Reading a Minibinder Interface on a Bacterial VOC Domain Protein

A phenylalanine sits almost at the end of the target chain, at the edge of a site built from strands, loops and helices. The target is a bacterial VOC domain-containing protein, and its partner is a 71-residue helical minibinder.

Target sequence: MSQLKYGQIIQLGYIVADLDAGIDHWMNTMGIGPWTVFRNVTMEGIYQGQATTVKMDVAMGYQNDMQVELIQQTSDTPSPYRTADGKPLLGLHHIAWLTDNLDAVVTQAEADGCTTIFRAQNPGTRVAYLTLPDEAETRVEFIESPATAELIKSGIAASRDWDGTNPIHEIDFAA

Starting binder: SDDIEEIFEEIEKEIEKIFFEIAKTITREYKEEEGLSDLESLILFLKLFKIFYKIMREVQKILKELQEALQ

Here is the predicted structure of the unmutated complex.
């Protein structure tokens, strides 16, 4: 098998209605922990050609090298996380890769038939969501963020040796 | 102009890289010296990450003010 085109898939992204309930579900039912929780995340972006500010709470947990990301959108603004009439797209929503060059990977993916539906950023992070050709419900995400790369490395390490204590660590960007 | 905006974006990216290398180095050195577990190291990194995120927001405000002054 030749070199992986975009590298390894590092994230399974889920939309949840209630982040705390989602964490409890993944932790107690599936045994994934510990969890890092980011409250009041803001992304400024362009969704389907329109500027939008999307606010969300996010949780990250790991099994081996795979991140499980849970997203609860808290703003009622347009985004790829909701239908046009504002209902959350609950469940498995996207898979993701890290990249050192977001523009280059987006250009490559578009050349191969993917459609960009959302580009967004906040300090230290730029992301793009695309749909596969002929599969508008299949979403892929590329993440350009040195901070996310270090968070993933640290989270994987913390998950390997986790003893079940101190299951949740929270950062509130509004505080 | 677009050239000035691009320069400021590049400055921002370089500052981000420096901050996260510092956070990585501090976390690694504290882990070795204090015997931190992997979970304790993650918590330390998250604390540093929040501080640098706050600093980056202020840097962005300052760079925007400088861009406006150069109009």
């Amino acid at each position: 098998m030749s070199q992986l085109k975009y590298g390894q898939i590092i994230q399974l992204g889920y939309i949840v209605a209630d982040l705390d309930a989602g964490i409890d579900h993944w932790m107690n039912t599936m045994g994934i922990g510990p969890w890092t929780v980011f409250r009041n995340v803001t992304m400024e972006g362009i969704y389907q050609g329109q500027a939008t500010t999307v606010k969300m709470d996010v949780a990250m947990g790991y099994q081996n090298d795979m991140q499980v990301e849970l997203i609860q959108q808290t703003s009622d603004t347009p985004s790829p996380y909701r239908t046009a009439d504002g209902k959350p797209l609950l469940g498995l929503h996207h898979i993701a890769w890290l990249t050192d060059n977001l523009d280059a990977v987006v250009t490559q993916a578009e050349a191969d038939g993917c459609t960009t539906i959302f580009r967004a950023q906040n300090p230290g992070t730029r992301v793009a969501y695309l749909t596969l050709p002929d599969e508008a419900e299949t979403r892929v995400e590329f993440i350009e963020s040195p901070a996310t790369a270090e968070l993933i490395k640290s989270g994987i390490a913390a998950s390997r040796d986790w003893d079940g204590t101190n299951p949740i660590h929270e950062i509130d960007f509004a505080a | 102009s677009d050239d000035i905006e691009e320069i400021f974006e590049e400055i921002e990216k370089e500052i981000e890289k420096i901050f996260f290398e510092i956070a990585k180095t501090i976390t690694r050195e504290y882990k070795e010296e204090e015997g931190l577990s992997d979970l304790e190291s993650l918590i330390l990194f998250l604390k540093l990450f929040k501080i640098f995120y706050k600093i980056m927001r202020e840097v962005q405000k300052i760079l925007k003010e400088l861009q406006e002054a150069l109009q």

Every structure and binding effect here, however believable, is computed rather than measured. Edits are always to the binder, and residues numbered above 71 are always the target's. Each round is compared with the parent sequence, the best design so far, and its edits are dropped unless it becomes the new parent.

Round 1. What do F49V and M56I, both in the second helix, do?

Result: Predicted affinity decreases. In the parent, Phe49 rests against the target's Phe38, Ala147 and Phe173, and Met56 against Pro123. The variant has no reliable placement, perhaps because shorter, beta-branched side chains reach less far and suit a helix less well.

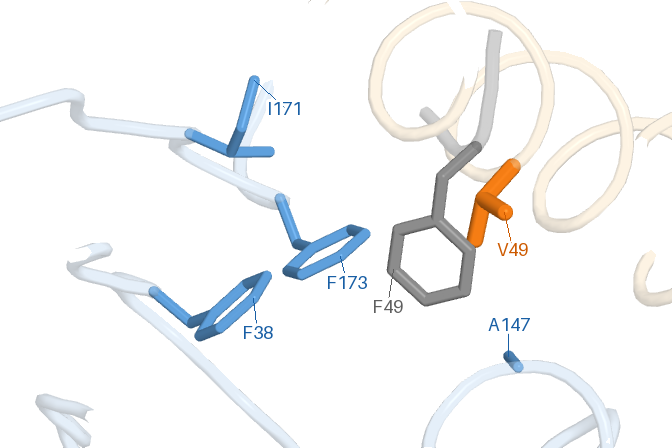
F49V beside target Phe38, Ala147 and Phe173, with the old side chain gray, the new one orange and target residues blue. In every panel, a dashed line is a polar contact in that particular model; the text counts only contacts that most of the models share.

Round 2. How does the binder fare with F45I and K50F?

Result: The modelled interaction is about unchanged. Ile45 keeps the old ring's contacts with Glu150 and Leu151. Phe50 still meets Ile171 and adds Phe173, but loses the lysine's hydrogen bond to the Asp172 backbone. Nonpolar gains may offset that loss.

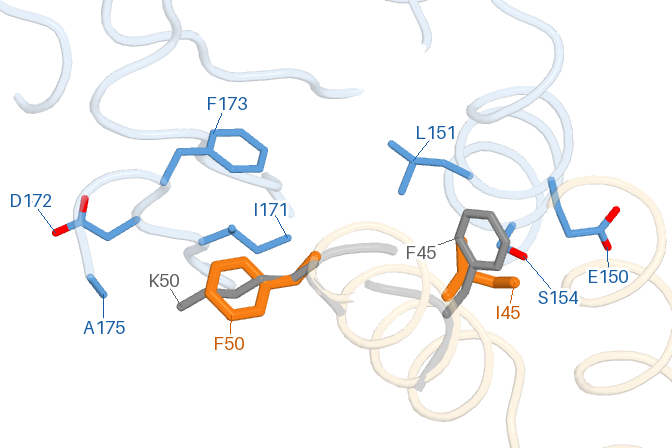
F45I and K50F near target Glu150, Leu151, Ile171 and Phe173.

Round 3. What follows from F20Y and Y53L, one in each helix?

Result: The design is far less likely to bind, by the model, and its position is uncertain. Phe20 originally touches Ala147, while Tyr53 lies against Pro123 and Phe173. Aromatic rings stack well on proline, so losing the ring at 53 is a plausible cause.

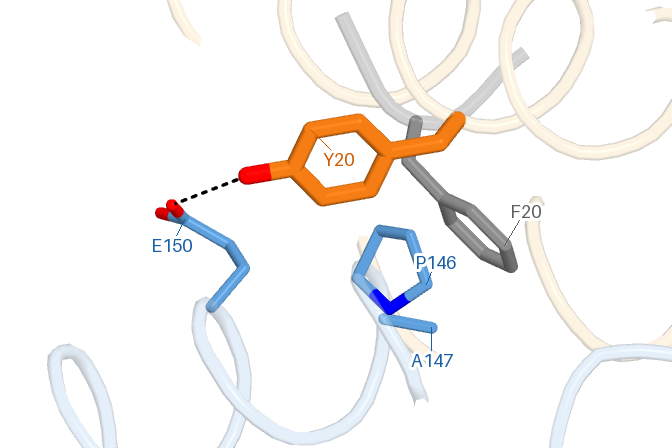
F20Y near target Pro146, Ala147 and Glu150.

Round 4. What happens when E16F, L42W, F45Q and F49Q come together?

Result: A weaker binder is expected, with no dependable pose. Glu16 can no longer hydrogen-bond to the Gly124 backbone, a bulky tryptophan replaces the leucine against Ser154 and Ala158, and polar amides replace the rings facing Leu151 and target Phe38. Any of these could be responsible.

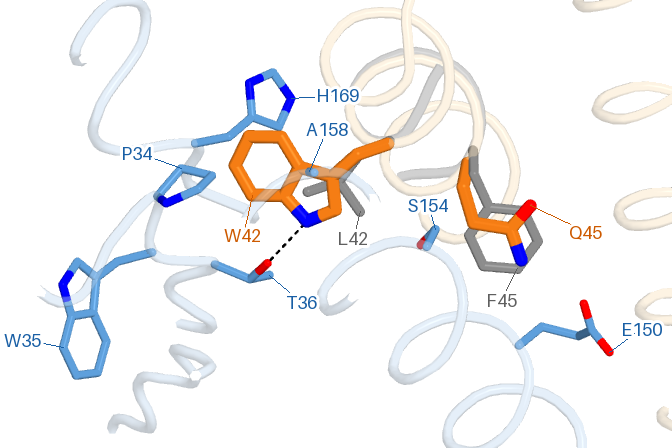
L42W and F45Q near target Glu150, Ser154, Ala158 and His169.

Round 5. Where do F20W, D38P, K50Y and Y53L leave the design?

Result: Predicted affinity decreases sharply, and no pose can be trusted. Position 53 again loses its ring, position 20 grows beside Ala147, and Lys50 gives up the amine suited to the Asp172 backbone. Proline also replaces the binder's Asp38 next to Ala157. The effects cannot be separated.

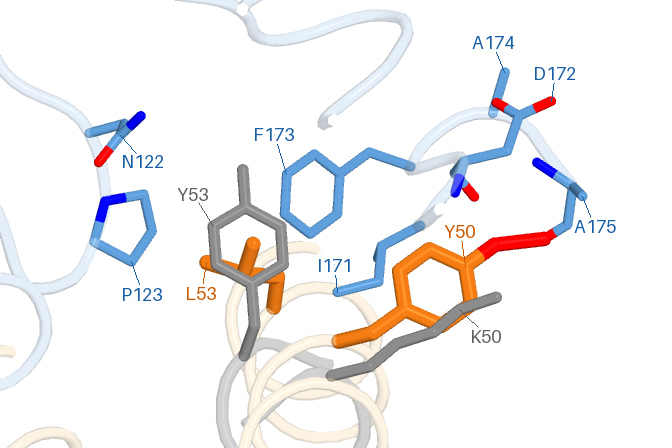
K50Y and Y53L near target Pro123, Ile171, Asp172 and Phe173.

Round 6. What is the effect of I43K with F49M?

Result: The modelled interaction gets weaker. Ile43 leans on His169 in the parent, but the charged Lys43 finds no lasting partner. Met49 only grazes Ala147, losing the ring's contacts with target Phe38 and Phe173. Thinner packing probably explains the decline.

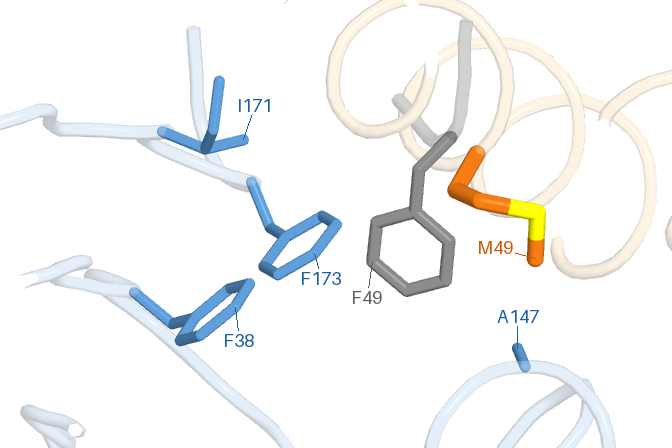
F49M near target Phe38, Ala147 and Phe173.

Round 7. What if F49M is paired with E16K?

Result: This variant is expected to be a much weaker binder, and it has no settled pose. It reverses the charge of the residue by Gly124, in the first helix, and removes the ring against target Phe38. Disturbing both helices may be too much for this parent.

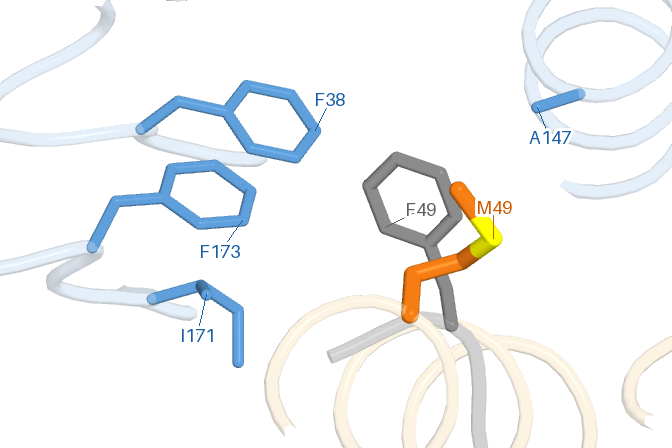
F49M among target Phe38, Ala147, Ile171 and Phe173.

Round 8. How do two tyrosines, K24Y and L39Y, change things?

Result: Binding is less likely, by the model. Tyr24 keeps the contact with Glu150 and adds a hydrogen bond to Lys153. Tyr39 leaves the leucine's partners, Ala158 and His169, for Asn166. The ring may fit poorly there, or Glu150 may prefer a positive neighbour.

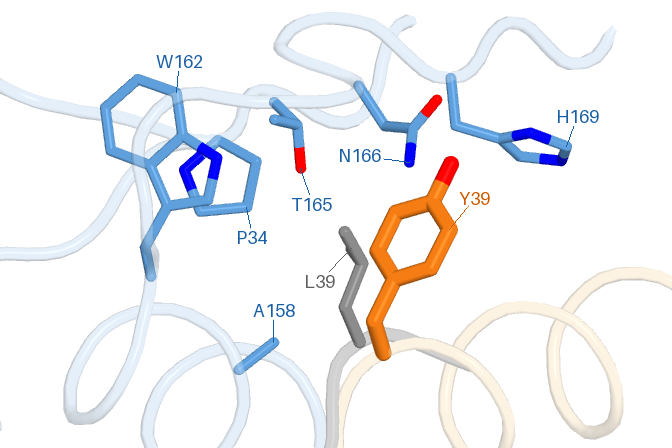
L39Y near target Ala158, Asn166 and His169.

Round 9. What comes of K50I and Y53L?

Result: The modelled interaction gets much weaker, leaving no credible pose. Isoleucine cannot make the lysine's bond to Asp172, but round 2 tolerates losing it. Suspicion therefore falls on Y53L, which removes the ring from Pro123 and Phe173 and now appears in three large declines, though never alone.

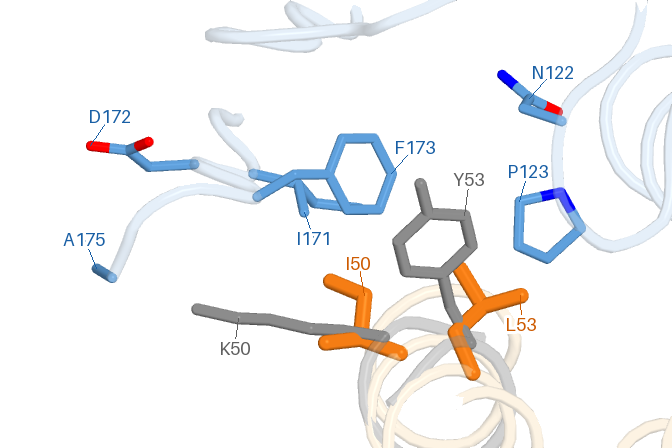
K50I and Y53L, laid onto the earlier design's pose, near target Pro123, Ile171 and Phe173.

Round 10. What does combining F20Y with L46F do?

Result: Predicted affinity decreases, and the placement is doubtful. Leu46 nestles among the target's Thr36, Phe38, Leu151 and Ile171, where a rigid ring may be too large. The added hydroxyl at 20, beside Ala147, could also contribute.

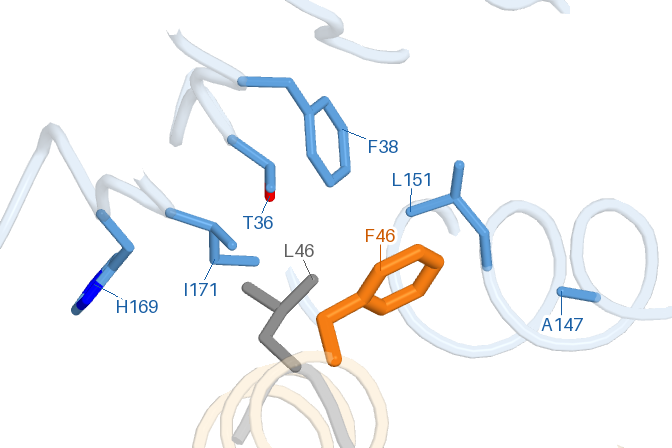
L46F among target Thr36, Phe38, Leu151 and Ile171.

Round 11. How do Y53V and M56W perform?

Result: The model finds this design less likely to bind and cannot place it firmly. Both original residues touch Pro123. A larger side chain at 56 apparently does not make up for a small one at 53, which is unlikely to reach Phe173.

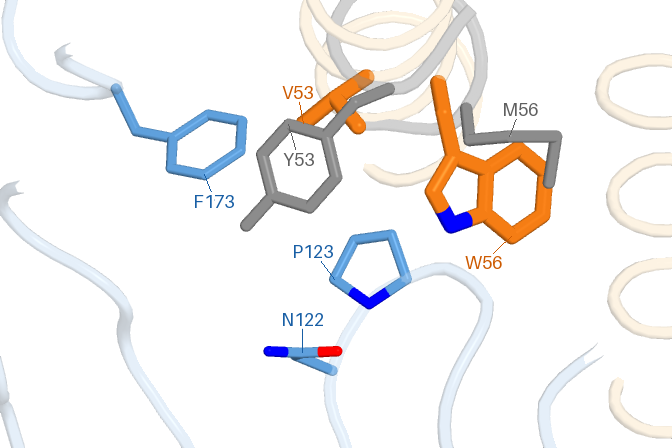
Y53V and M56W near target Asn122, Pro123 and Phe173.

Round 12. What about E16D and L39I?

Result: Predicted affinity stays about level. The shorter Asp16 still touches Gly124 but loses the backbone hydrogen bond. Ile39 retains Ala158 and His169 and adds the target's Pro34. Both edits preserve the side chain's character, which may be why little changes.

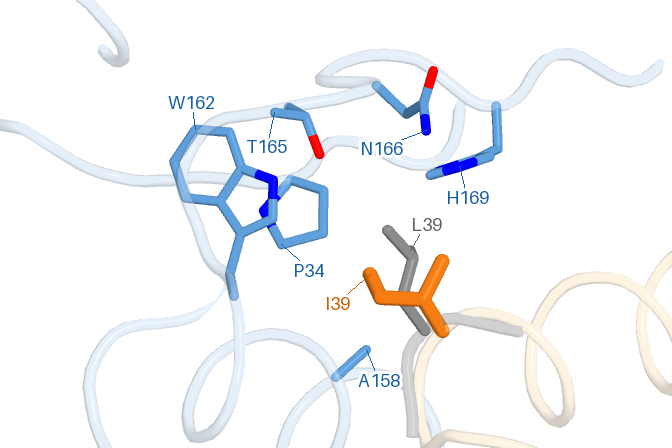
L39I near target Pro34, Ala158 and His169.

Round 13. What do D38T and K50G bring?

Result: The variant is expected to be a weaker binder, of uncertain pose. Threonine removes the binder's negative charge near Asp161, which should be harmless. Glycine seems the likelier problem, since it leaves no side chain for Ile171 or Asp172 and tends to loosen helices.

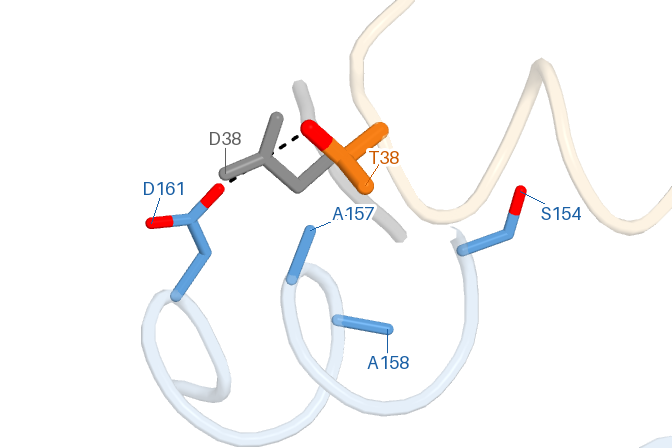
D38T near target Ser154, Ala157 and Asp161.

Round 14. How does the design respond to L39D and F45Y?

Result: Predicted affinity increases, and this becomes the parent sequence. Asp39 trades the leucine's packing for a hydrogen bond to His169. Tyr45 keeps its place against Glu150 and Leu151 and adds a hydrogen bond to the Ala147 backbone. Elsewhere, Glu16 forms a salt bridge with Arg126, and the binder's Asp38 no longer lies close to Asp161. Either new hydrogen bond may help fix the second helix in place.

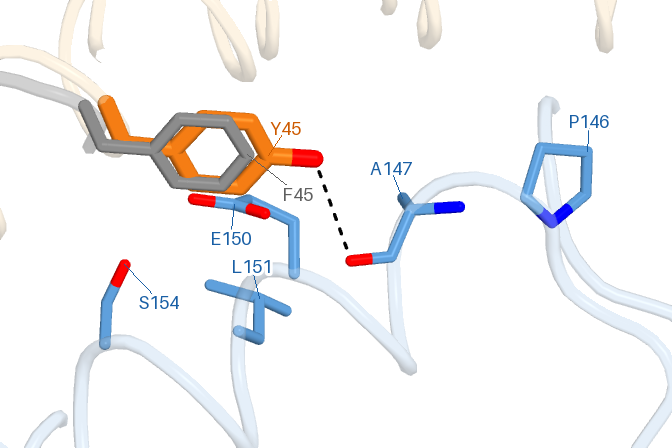
F45Y near target Ala147, Glu150 and Leu151.

Round 15. What happens with F20A and R57K?

Result: The modelled interaction gets much stronger, and both edits pass into the parent sequence. Phe20 has been touching Gly124, Pro146 and Ala147, whereas Ala20 meets only Pro146. Lys57 contacts Pro123 as the arginine does, and Gln60 returns to that proline. The contacts do not readily explain so large a gain, though removing the ring may relieve crowding.

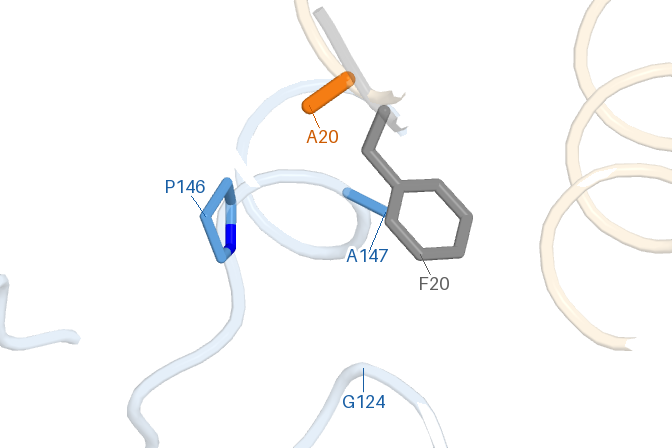
F20A near target Gly124, Pro146 and Ala147.

Round 16. What do A20N and I43H do to this parent?

Result: Predicted affinity decreases steeply. Asn20 stays against Pro146 and even hydrogen-bonds to its backbone, but His43 merely brushes His169, and Leu42 loses Gly155. Poorer packing at 43 would fit round 6, although asparagine, larger than alanine and less suited to helices, may share the blame.

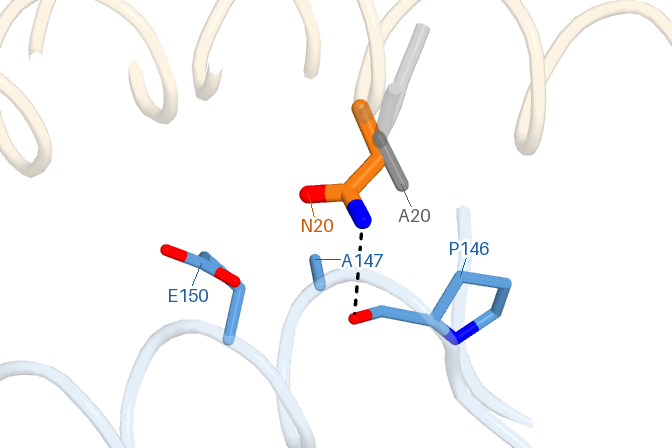
A20N near target Pro146, Ala147 and Glu150.

Round 17. How do E16K, D38N, F49M and K54N act together?

Result: The design is more likely to bind, by the model, and becomes the parent sequence. Lys16 gives up Gly124 and the Arg126 salt bridge to lie against Pro146. Asn38 keeps Ala157 and hydrogen-bonds to Asp161, something an amide does more readily than another acid. Met49 holds target Phe38 and Ala147 and swaps Phe173 for Leu151, while Asn54 loses a faint contact with Ala175. The binder's Lys13 moves away from the like-charged Arg126 and bonds to the Asp100 backbone. No edit can be credited alone, and the contrast with round 7 suggests that E16K and F49M depend on the surrounding sequence.

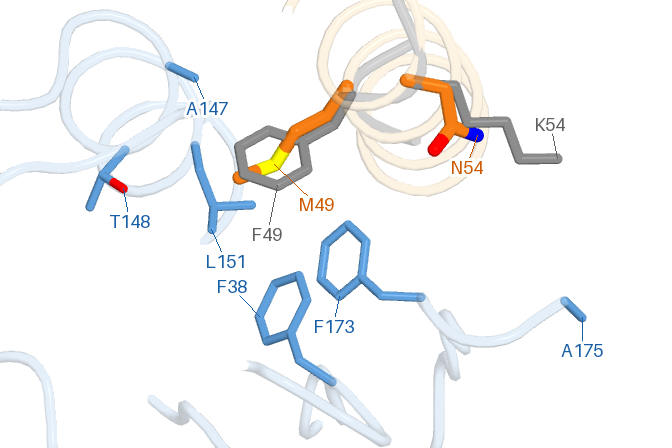
F49M and K54N near target Phe38, Ala147, Leu151 and Ala175.

Round 18. What follows from Y45R and Q60I?

Result: A far weaker binder is expected, with no reliable pose. The edits remove the tyrosine that bonds to Ala147 and covers Leu151, along with the glutamine against Pro123. Arginine might pair with Glu150, but it is probably a poor cover for a nonpolar leucine.

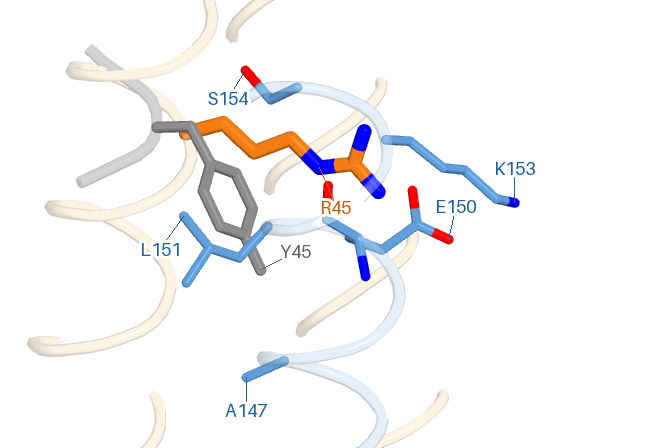
Y45R, laid onto the earlier design's pose, near target Ala147, Glu150 and Leu151.

The best design overall comes from round 17 and carries E16K, F20A, D38N, L39D, F45Y, F49M, K54N and R57K. Its interface is confidently modelled, and its predicted affinity is far above that of the start.

Final binder: SDDIEEIFEEIEKEIKKIFAEIAKTITREYKEEEGLSNDESLILYLKLMKIFYNIMKEVQKILKELQEALQ

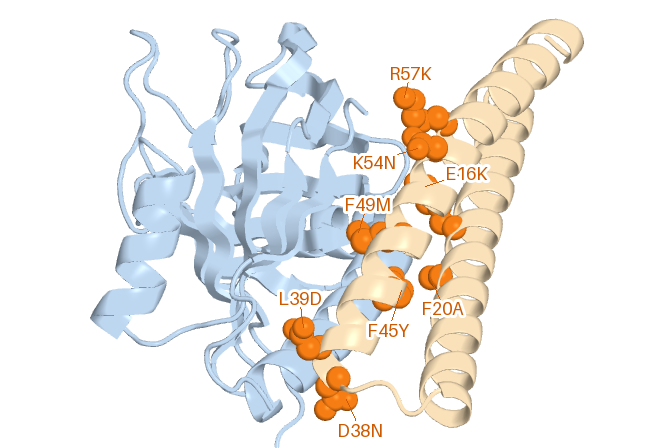
The whole final complex, with the target pale blue, the binder pale orange and side chains that differ from the start as orange spheres.

For this target, the predictions favor a nonpolar core along the binder's second helix. That means leucine at 42 and 46, isoleucine at 43 against His169, methionine or phenylalanine at 49 against target Phe38 depending on context, and tyrosine at 53 against Pro123 and Phe173. Around the core they favor hydrogen-bonding side chains: Asn38 for Asp161, Asp39 for His169, Tyr45 for the Ala147 backbone and Lys50 for the Asp172 backbone, though phenylalanine is tolerated at 50. On the first helix, they favor a small residue at 20 beside Pro146, with Lys13 paired to Glu144.

The predictions disfavor losing the ring at 53, adding bulk at 20, 42 or 46, placing lysine or histidine at 43, using glutamine or arginine at 45, and putting glycine at 50. Because edits are always tested in groups, these preferences remain inferences.